# Changing a minibinder against a Kocuria XRE family regulator

Let's begin on the surface that our binder covers: one face of a helix, where leucines and an alanine lie among arginines, and the loop leading into it. It belongs to our target, an XRE family transcriptional regulator from Kocuria.

Here is the target sequence: MQYLRSVLPHGTISVMTTHKQLALSIRSRMALRDMTQAGLADAIGMGRSALSARMGGSREFTFSELQAIAAALGVSLRDLLPATEEEQR

And here is the starting minibinder, 83 residues long: MIEEIFKKGEEILKKYDFPPSFKKFVRDMIAPIRKLRKELEELLSGEKTEENIKLIKITIINIKMYVDSFIRNISLAVEEALQ

Predicted starting complex, target first:
Amino acid sequence: MQYLRSVLPHGTISVMTTHKQLALSIRSRMALRDMTQAGLADAIGMGRSALSARMGGSREFTFSELQAIAAALGVSLRDLLPATEEEQR
Amino acid sequence: MIEEIFKKGEEILKKYDFPPSFKKFVRDMIAPIRKLRKELEELLSGEKTEENIKLIKITIINIKMYVDSFIRNISLAVEEALQ
Repeated sequence: MQYLRSVLPHGTISVMTTHKQLALSIRSRMALRDMTQAGLADAIGMGRSALSARMGGSREFTFSELQAIAAALGVSLRDLLPATEEEQR
Repeated sequence: MIEEIFKKGEEILKKYDFPPSFKKFVRDMIAPIRKLRKELEELLSGEKTEENIKLIKITIINIKMYVDSFIRNISLAVEEALQ
């Protein structure tokens, strides 16, 4: 995987997406709890392939899924979510 | 300056008793940032076409966002460890 060149369908280098920042935050908290992706899926009642698709970016997380993930990881949803573009200003 | 941030991250990993999986996660974040820095150096040494200037700006933004994620995730882990 190319860190920059594989990000967008039109093949140009783009800014790191909000989804990638979210996935990094989830992985960080999983690593702190020594939790596997399979363990997270079980904890939130999601299929393992369904969670994998969302972590990899082929499917979007719903708000309720993010709430469940935050609860399973023992963090606030705010701590999990990246800043919006408006908040980054 | 970025290499100093990596040193601080490593010092934190030695100071606190974090799980091996977290230590691995932190160390694994360093390589992508170094790769982006190398790509930036290559762009800066090349022609300053309009496209290359755009790529320079995007690369700087991506480095900043990765470094901010690195710092934020370590800081939150330390905060939790101190509770």

Every structure and binding outcome here is computed, not measured. The binder meets the target mainly through its second and third helices. Each candidate makes changes to the best binder so far, which we call the reference, and is compared with it.

## R72->N

We start in helix 3, where binder R72 hydrogen-bonds to the backbone of target R78 and D79. R72->N probably leaves the binder holding less tightly, the prediction says. No reliable pose emerges, so we can only suspect that asparagine is too short to reach that backbone.

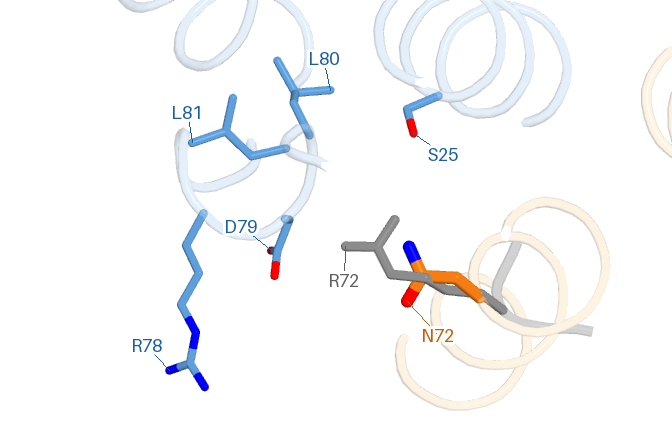
R72->N, with the old side chain gray, the new one orange, and target residues including R78 and D79 blue. Here and below, any dashes link polar atoms that lie close in one sampled model; the text goes by what most predictions agree on, which may be fewer bonds.

## N62->R

Binder N62, also in helix 3, hydrogen-bonds to the target loop's backbone at S14 and M16. As long as N62->R is included, we expect the binder to underperform the reference. Its placement is uncertain, but a long, charged arginine plausibly cannot reproduce the bonds of a compact amide.

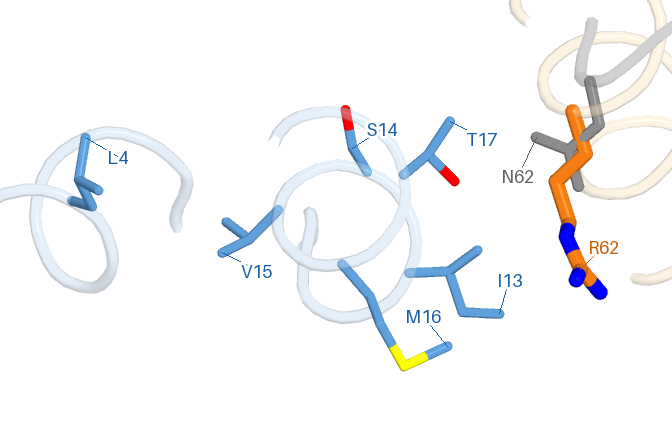
N62->R beside target S14, V15 and M16.

## M29->F

In helix 2, binder M29 only grazes target L24. The M29->F candidate is predicted to bind about as tightly as the reference. The ring rests against target L4 and L24, but the binder shifts and gives up contacts along helix 3, perhaps cancelling the gain. We keep methionine.

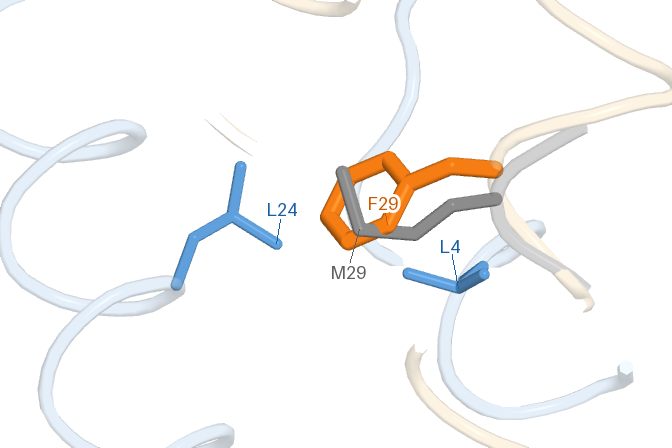
M29->F near target L4 and L24, with the old binder laid onto the new pose.

## Y66->L

Binder Y66, in helix 3, lies against target M16 and L24. Y66->L probably leaves predicted binding just as tight. Leucine keeps only target M16, suggesting that the ring's contact with L24 is dispensable here. The reference stands.

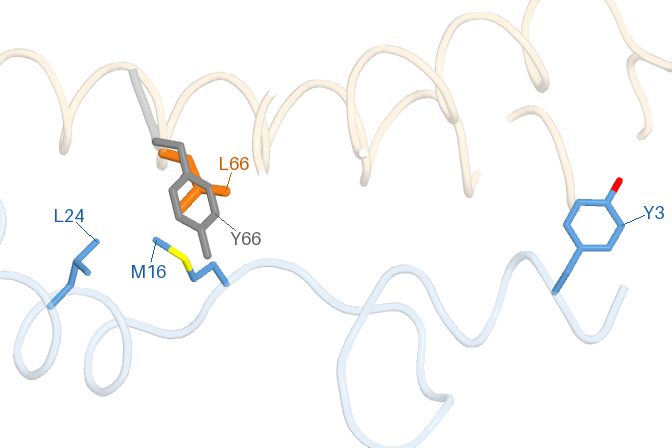
Y66->L with target Y3, M16 and L24.

## M65->Y and N73->T

Now a pair in helix 3: binder M65 touches target M16 and Q21, and binder N73 touches target S28. With M65->Y and N73->T included, we expect the binder to track the reference closely. The pose moves, yet both new residues keep the same partners, which may be why. Neither change is kept.

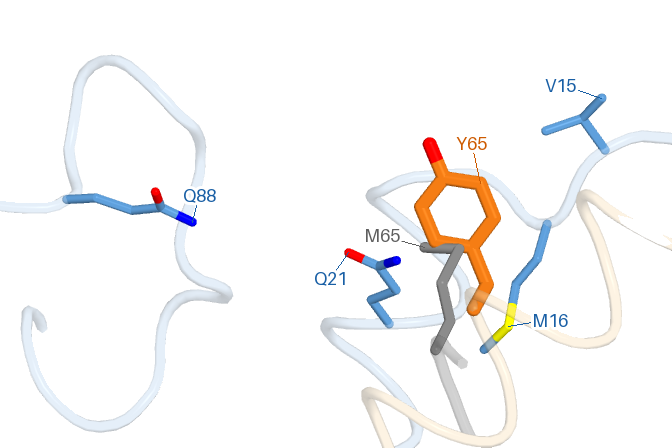
M65->Y with target V15, M16 and Q21.

## M65->V and E80->W

Binder M65, against target M16 and Q21, now changes along with binder E80, which forms salt bridges from helix 3 to target R29 and R33. This candidate is modelled as binding about as tightly as the reference.

In a shifted pose, valine meets target T17, K20 and Q21, and tryptophan meets target L32. New packing may offset the lost salt bridges, though we cannot separate the changes. We keep neither.

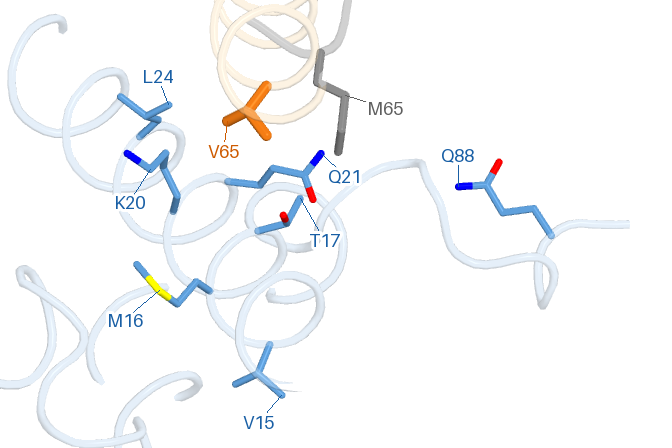
M65->V among target T17, K20 and Q21.

## E39->P

Binder E39, in helix 2, just brushes target L4. Going by the prediction, E39->P probably loosens binding. There is no trustworthy pose to inspect, but proline lacks a backbone amide hydrogen and may disrupt the helix.

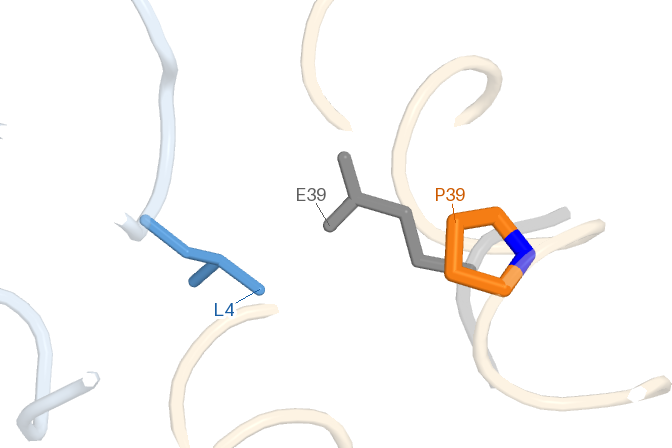
E39->P near target L4, with the variant laid onto the earlier design's pose.

## L76->N

Binder L76, in helix 3, makes only glancing contact with target R29 and D79. With L76->N in place, the binder is expected to outbind the reference by a wide margin.

Asparagine hydrogen-bonds to target R29, although binder F25 loses target A31 and binder R72 loses its bond to target D79. An amide may suit this charged neighborhood better than leucine, which cannot hydrogen-bond through its side chain. This is our new reference.

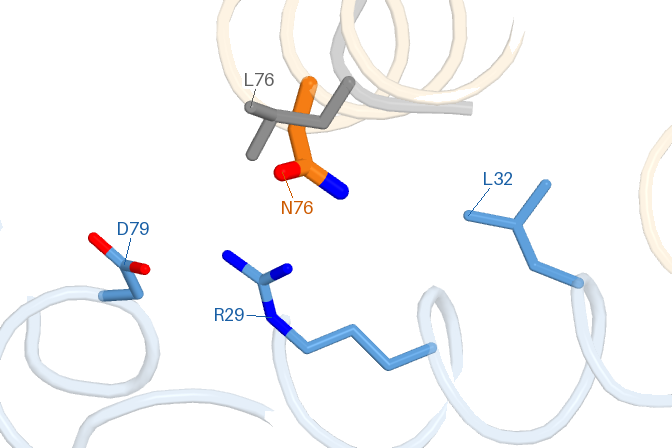
L76->N with target R29, L32 and D79.

## S69->M

Binder S69, midway along helix 3, scarcely reaches target Q21 and L24. The S69->M candidate has weaker computed binding than the reference. Methionine does settle against both, but the pose moves, with contacts gained and lost elsewhere. The extra bulk may push the binder out of a better fit.

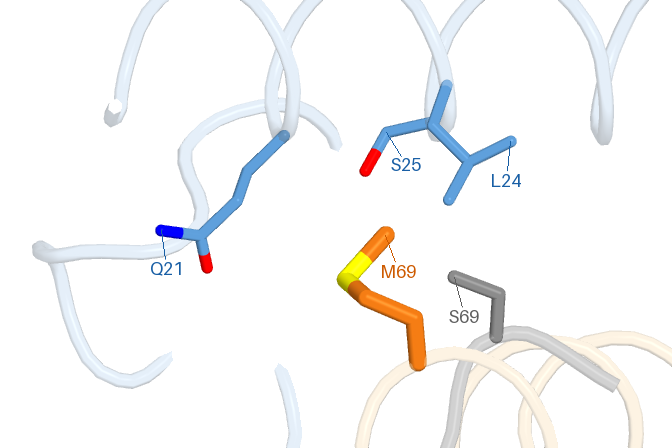
S69->M with target Q21, L24 and S25.

## M65->A and E79->A

In this reference, binder M65 touches target T17, K20 and Q21, with a backbone hydrogen bond to Q21. Binder E79, further along helix 3, has no lasting contact. Together, M65->A and E79->A probably tighten binding, according to the model.

The binder repositions: its A65 meets target M16, and its N62 regains backbone bonds to target S14 and M16. A smaller residue at 65 may let the helix settle against the loop, but neither change can take sole credit. Both join L76->N in the reference.

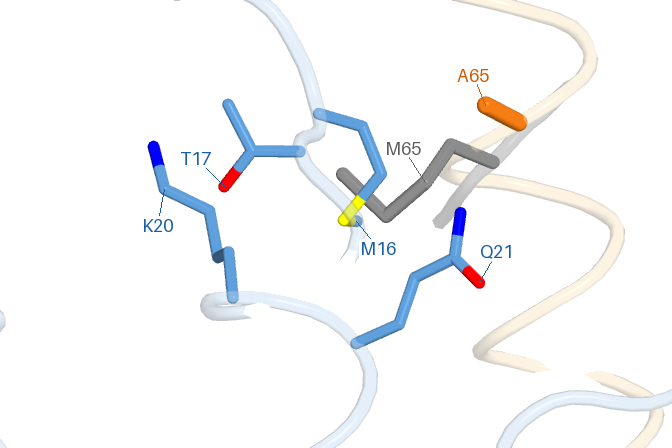
M65->A with target M16, T17, K20 and Q21.

## G46->A

Binder G46 sits in a loop with no stable hold on the target. With G46->A included, the binder is predicted to stay level with the reference. Alanine finds no partner either, presumably the reason, and we keep glycine.

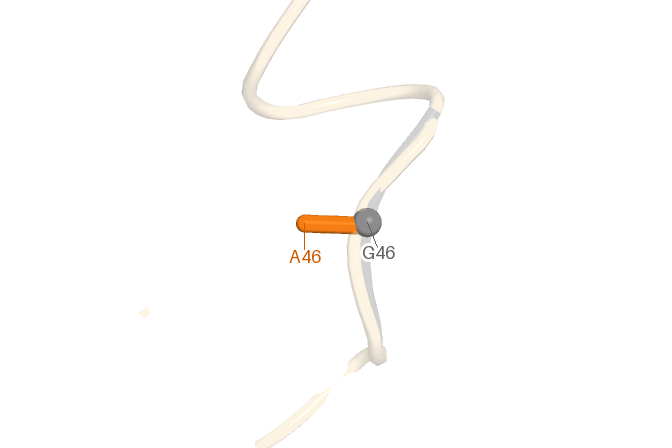
G46->A, with the old binder laid onto the new pose and no target residue close enough to draw.

## E80->Q

Binder E80 currently forms a salt bridge with target R33. The E80->Q candidate is predicted to bind less tightly than the reference. Glutamine hydrogen-bonds to target R29 instead. It likely gives up charge attraction without the compensating packing that tryptophan may have supplied earlier.

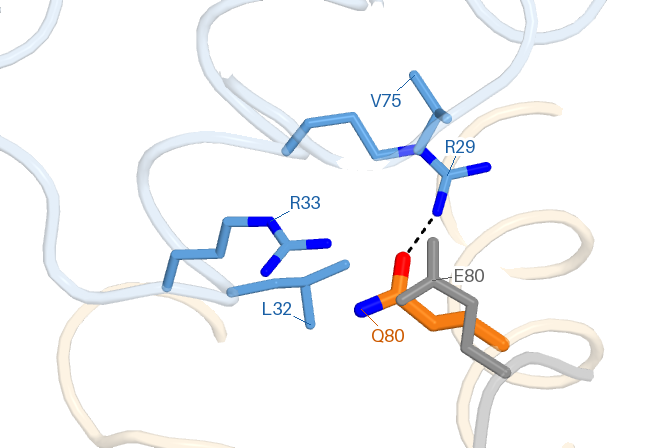
E80->Q with target R29, L32 and R33.

## N62->E and N76->L

Binder N62 bonds to the backbone of target S14 and M16 and touches V15, while binder N76 now only skims target R29. N62->E with N76->L probably weakens binding, as modelled.

Glutamate forms salt bridges with target R5 and K20 in a shifted pose, and leucine hardly reaches target R29 and D79. Losing the backbone bonds may be costly, but this pair also undoes an earlier gain, so either change could be responsible.

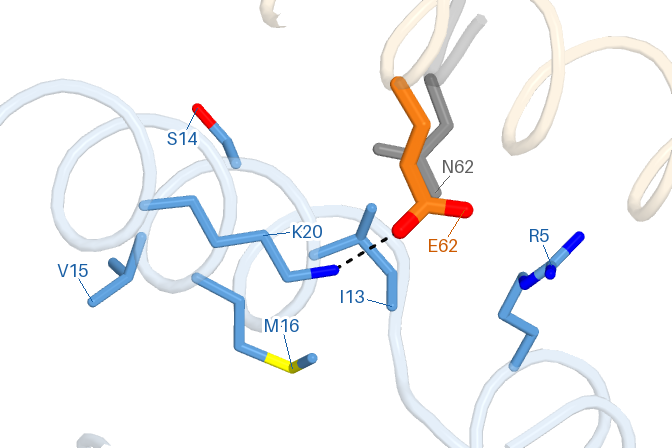
N62->E with target R5, S14, M16 and K20.

## A77->R

Binder A77, in helix 3, nestles against target L32. As long as A77->R is present, we expect the binder to fall far behind the reference. Arginine hydrogen-bonds to target S28 and still touches L32, but brings its positive charge close to target R29. Binder E80 also loses its bridge to target R33. Repulsion and crowding are the likely causes.

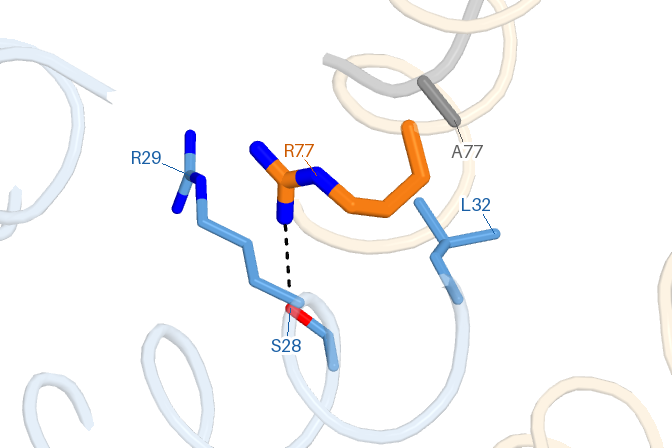
A77->R with target S28, R29 and L32.

## L36->F and T59->M

Binder L36, in helix 2, touches target I13, while binder T59, in helix 3, has no regular partner. The candidate with L36->F and T59->M roughly matches the reference in predicted affinity. Phenylalanine meets target S14, methionine takes over target I13, and hydrogen bonds appear elsewhere. The contacts don't explain why this brings no gain, and we keep neither change.

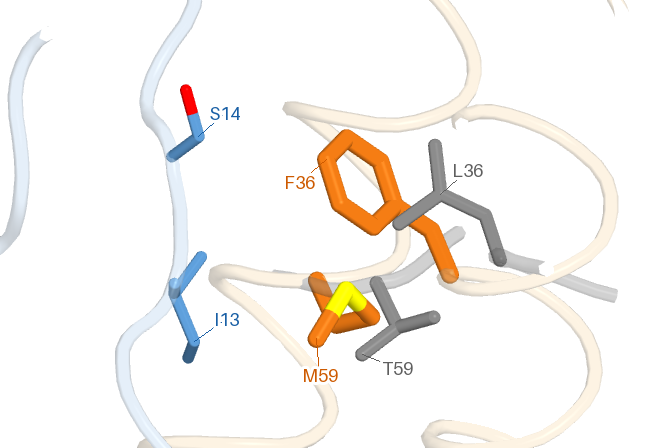
L36->F and T59->M with target I13 and S14.

## E39->D and N73->T

Binder E39 lightly brushes target I13, and binder N73 both touches and hydrogen-bonds to target S28. Computationally, E39->D with N73->T probably leaves a looser grip. Aspartate still brushes target I13, while threonine touches target S28 without the hydrogen bond. That loss may matter: N73->T was tolerated in an earlier pair, when there was no such bond to lose. Still, neither change is isolated.

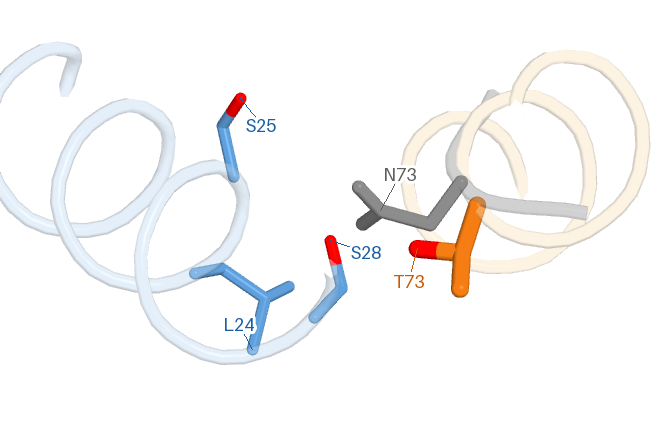
N73->T with target L24, S25 and S28.

## N76->E

Back to binder N76, at the edge of contact with target R29. With N76->E included, the binder is expected to trail the reference. Glutamate makes a salt bridge to target R29, so the contacts alone don't account for this. One possibility is repulsion from nearby target D79.

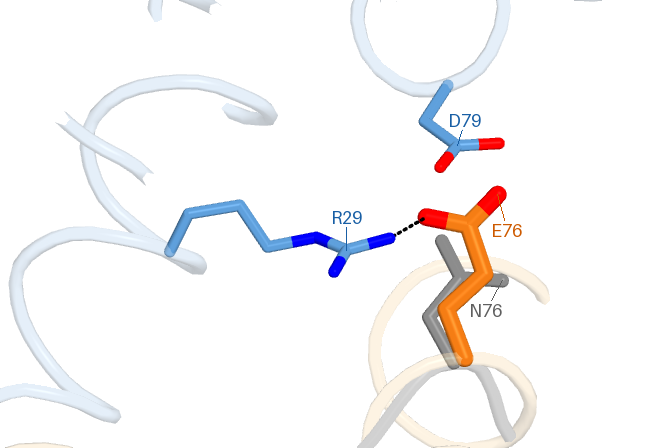
N76->E with target R29 and D79.

## N76->Y

We start again from binder N76 and its faint contact with target R29. The N76->Y candidate is computed to bind about as tightly as the reference. Tyrosine lies against target R29, L32 and D79, so this site seems to accept neutral, polar side chains of quite different sizes. Asparagine stays.

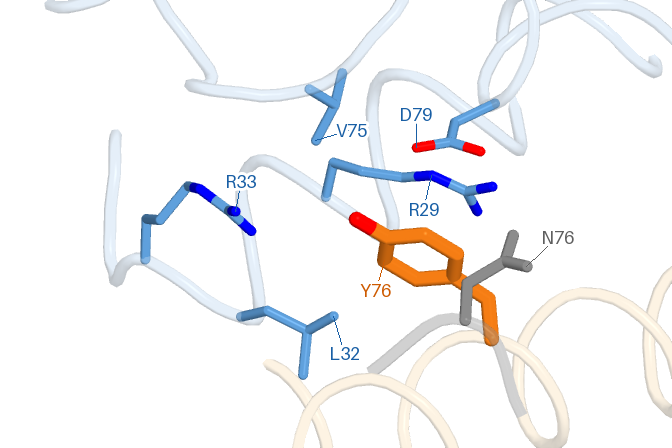
N76->Y with target R29, L32 and D79.

## M1->G and K54->A

Neither binder M1, at the chain's start, nor binder K54, in helix 3, touches the target consistently. M1->G with K54->A probably leaves the binder holding more tightly, by prediction. The new residues make no lasting contact either. Binder P32 now meets target I13, but the contacts offer no clear explanation. We keep both changes.

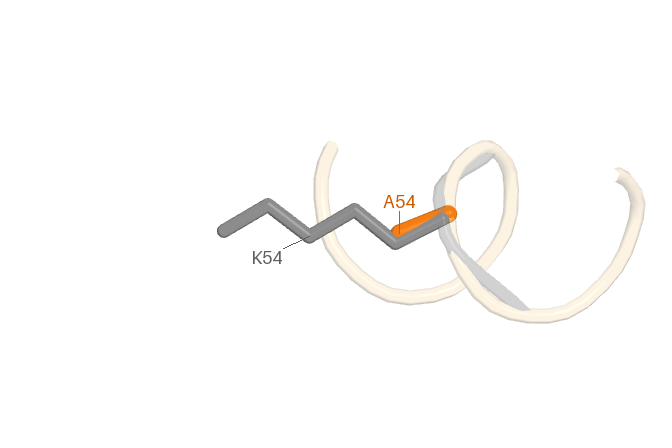
K54->A, with the old binder laid onto the new pose and no target residue close enough to draw.

## M1->G, K54->A, M65->A, L76->N and E79->A together

That candidate is our best overall, with a confidently modelled interface and predicted binding far better than at the start.

Here is its sequence: GIEEIFKKGEEILKKYDFPPSFKKFVRDMIAPIRKLRKELEELLSGEKTEENIALIKITIINIKAYVDSFIRNISNAVAEALQ

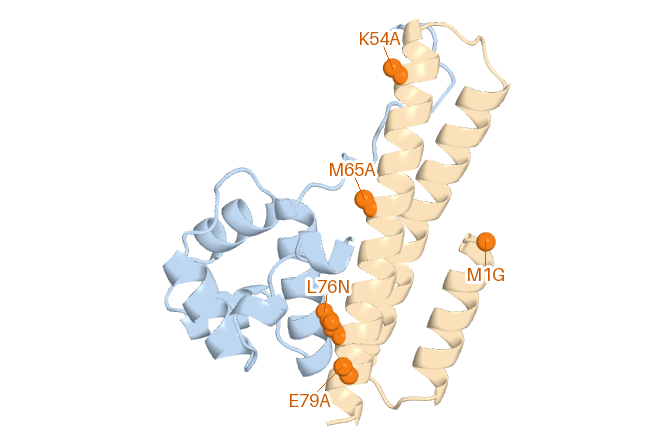
The whole final complex, with the target pale blue, the binder pale orange and side chains that differ from the start as orange spheres.

So what does this target want? The predictions favor a hydrophobic patch over its helix: binder F18, P19, F22 and a small A77 around target L32, with binder F25 against target L24. Binder P32, K35 and L36 cover target I13. Most of these we know from their contacts alone.

They also favor well-placed polar groups on the binder: asparagine at 62 and arginine at 72 to reach the target backbone, probably asparagine at 73 for target S28, and glutamate over glutamine at 80 for target R29 and R33. Binder position 76 does best neutral and polar, as asparagine or tyrosine. Alanine at 65 is favored in company with E79->A, as are G1 and A54 together, for unclear reasons.

The predictions disfavor arginine at binder position 77 most strongly, and also arginine at 62, methionine at 69, glutamate at 76 and proline at 39. Several of those add a contact and still lose predicted affinity, so weigh each new contact against what happens across the rest of the interface.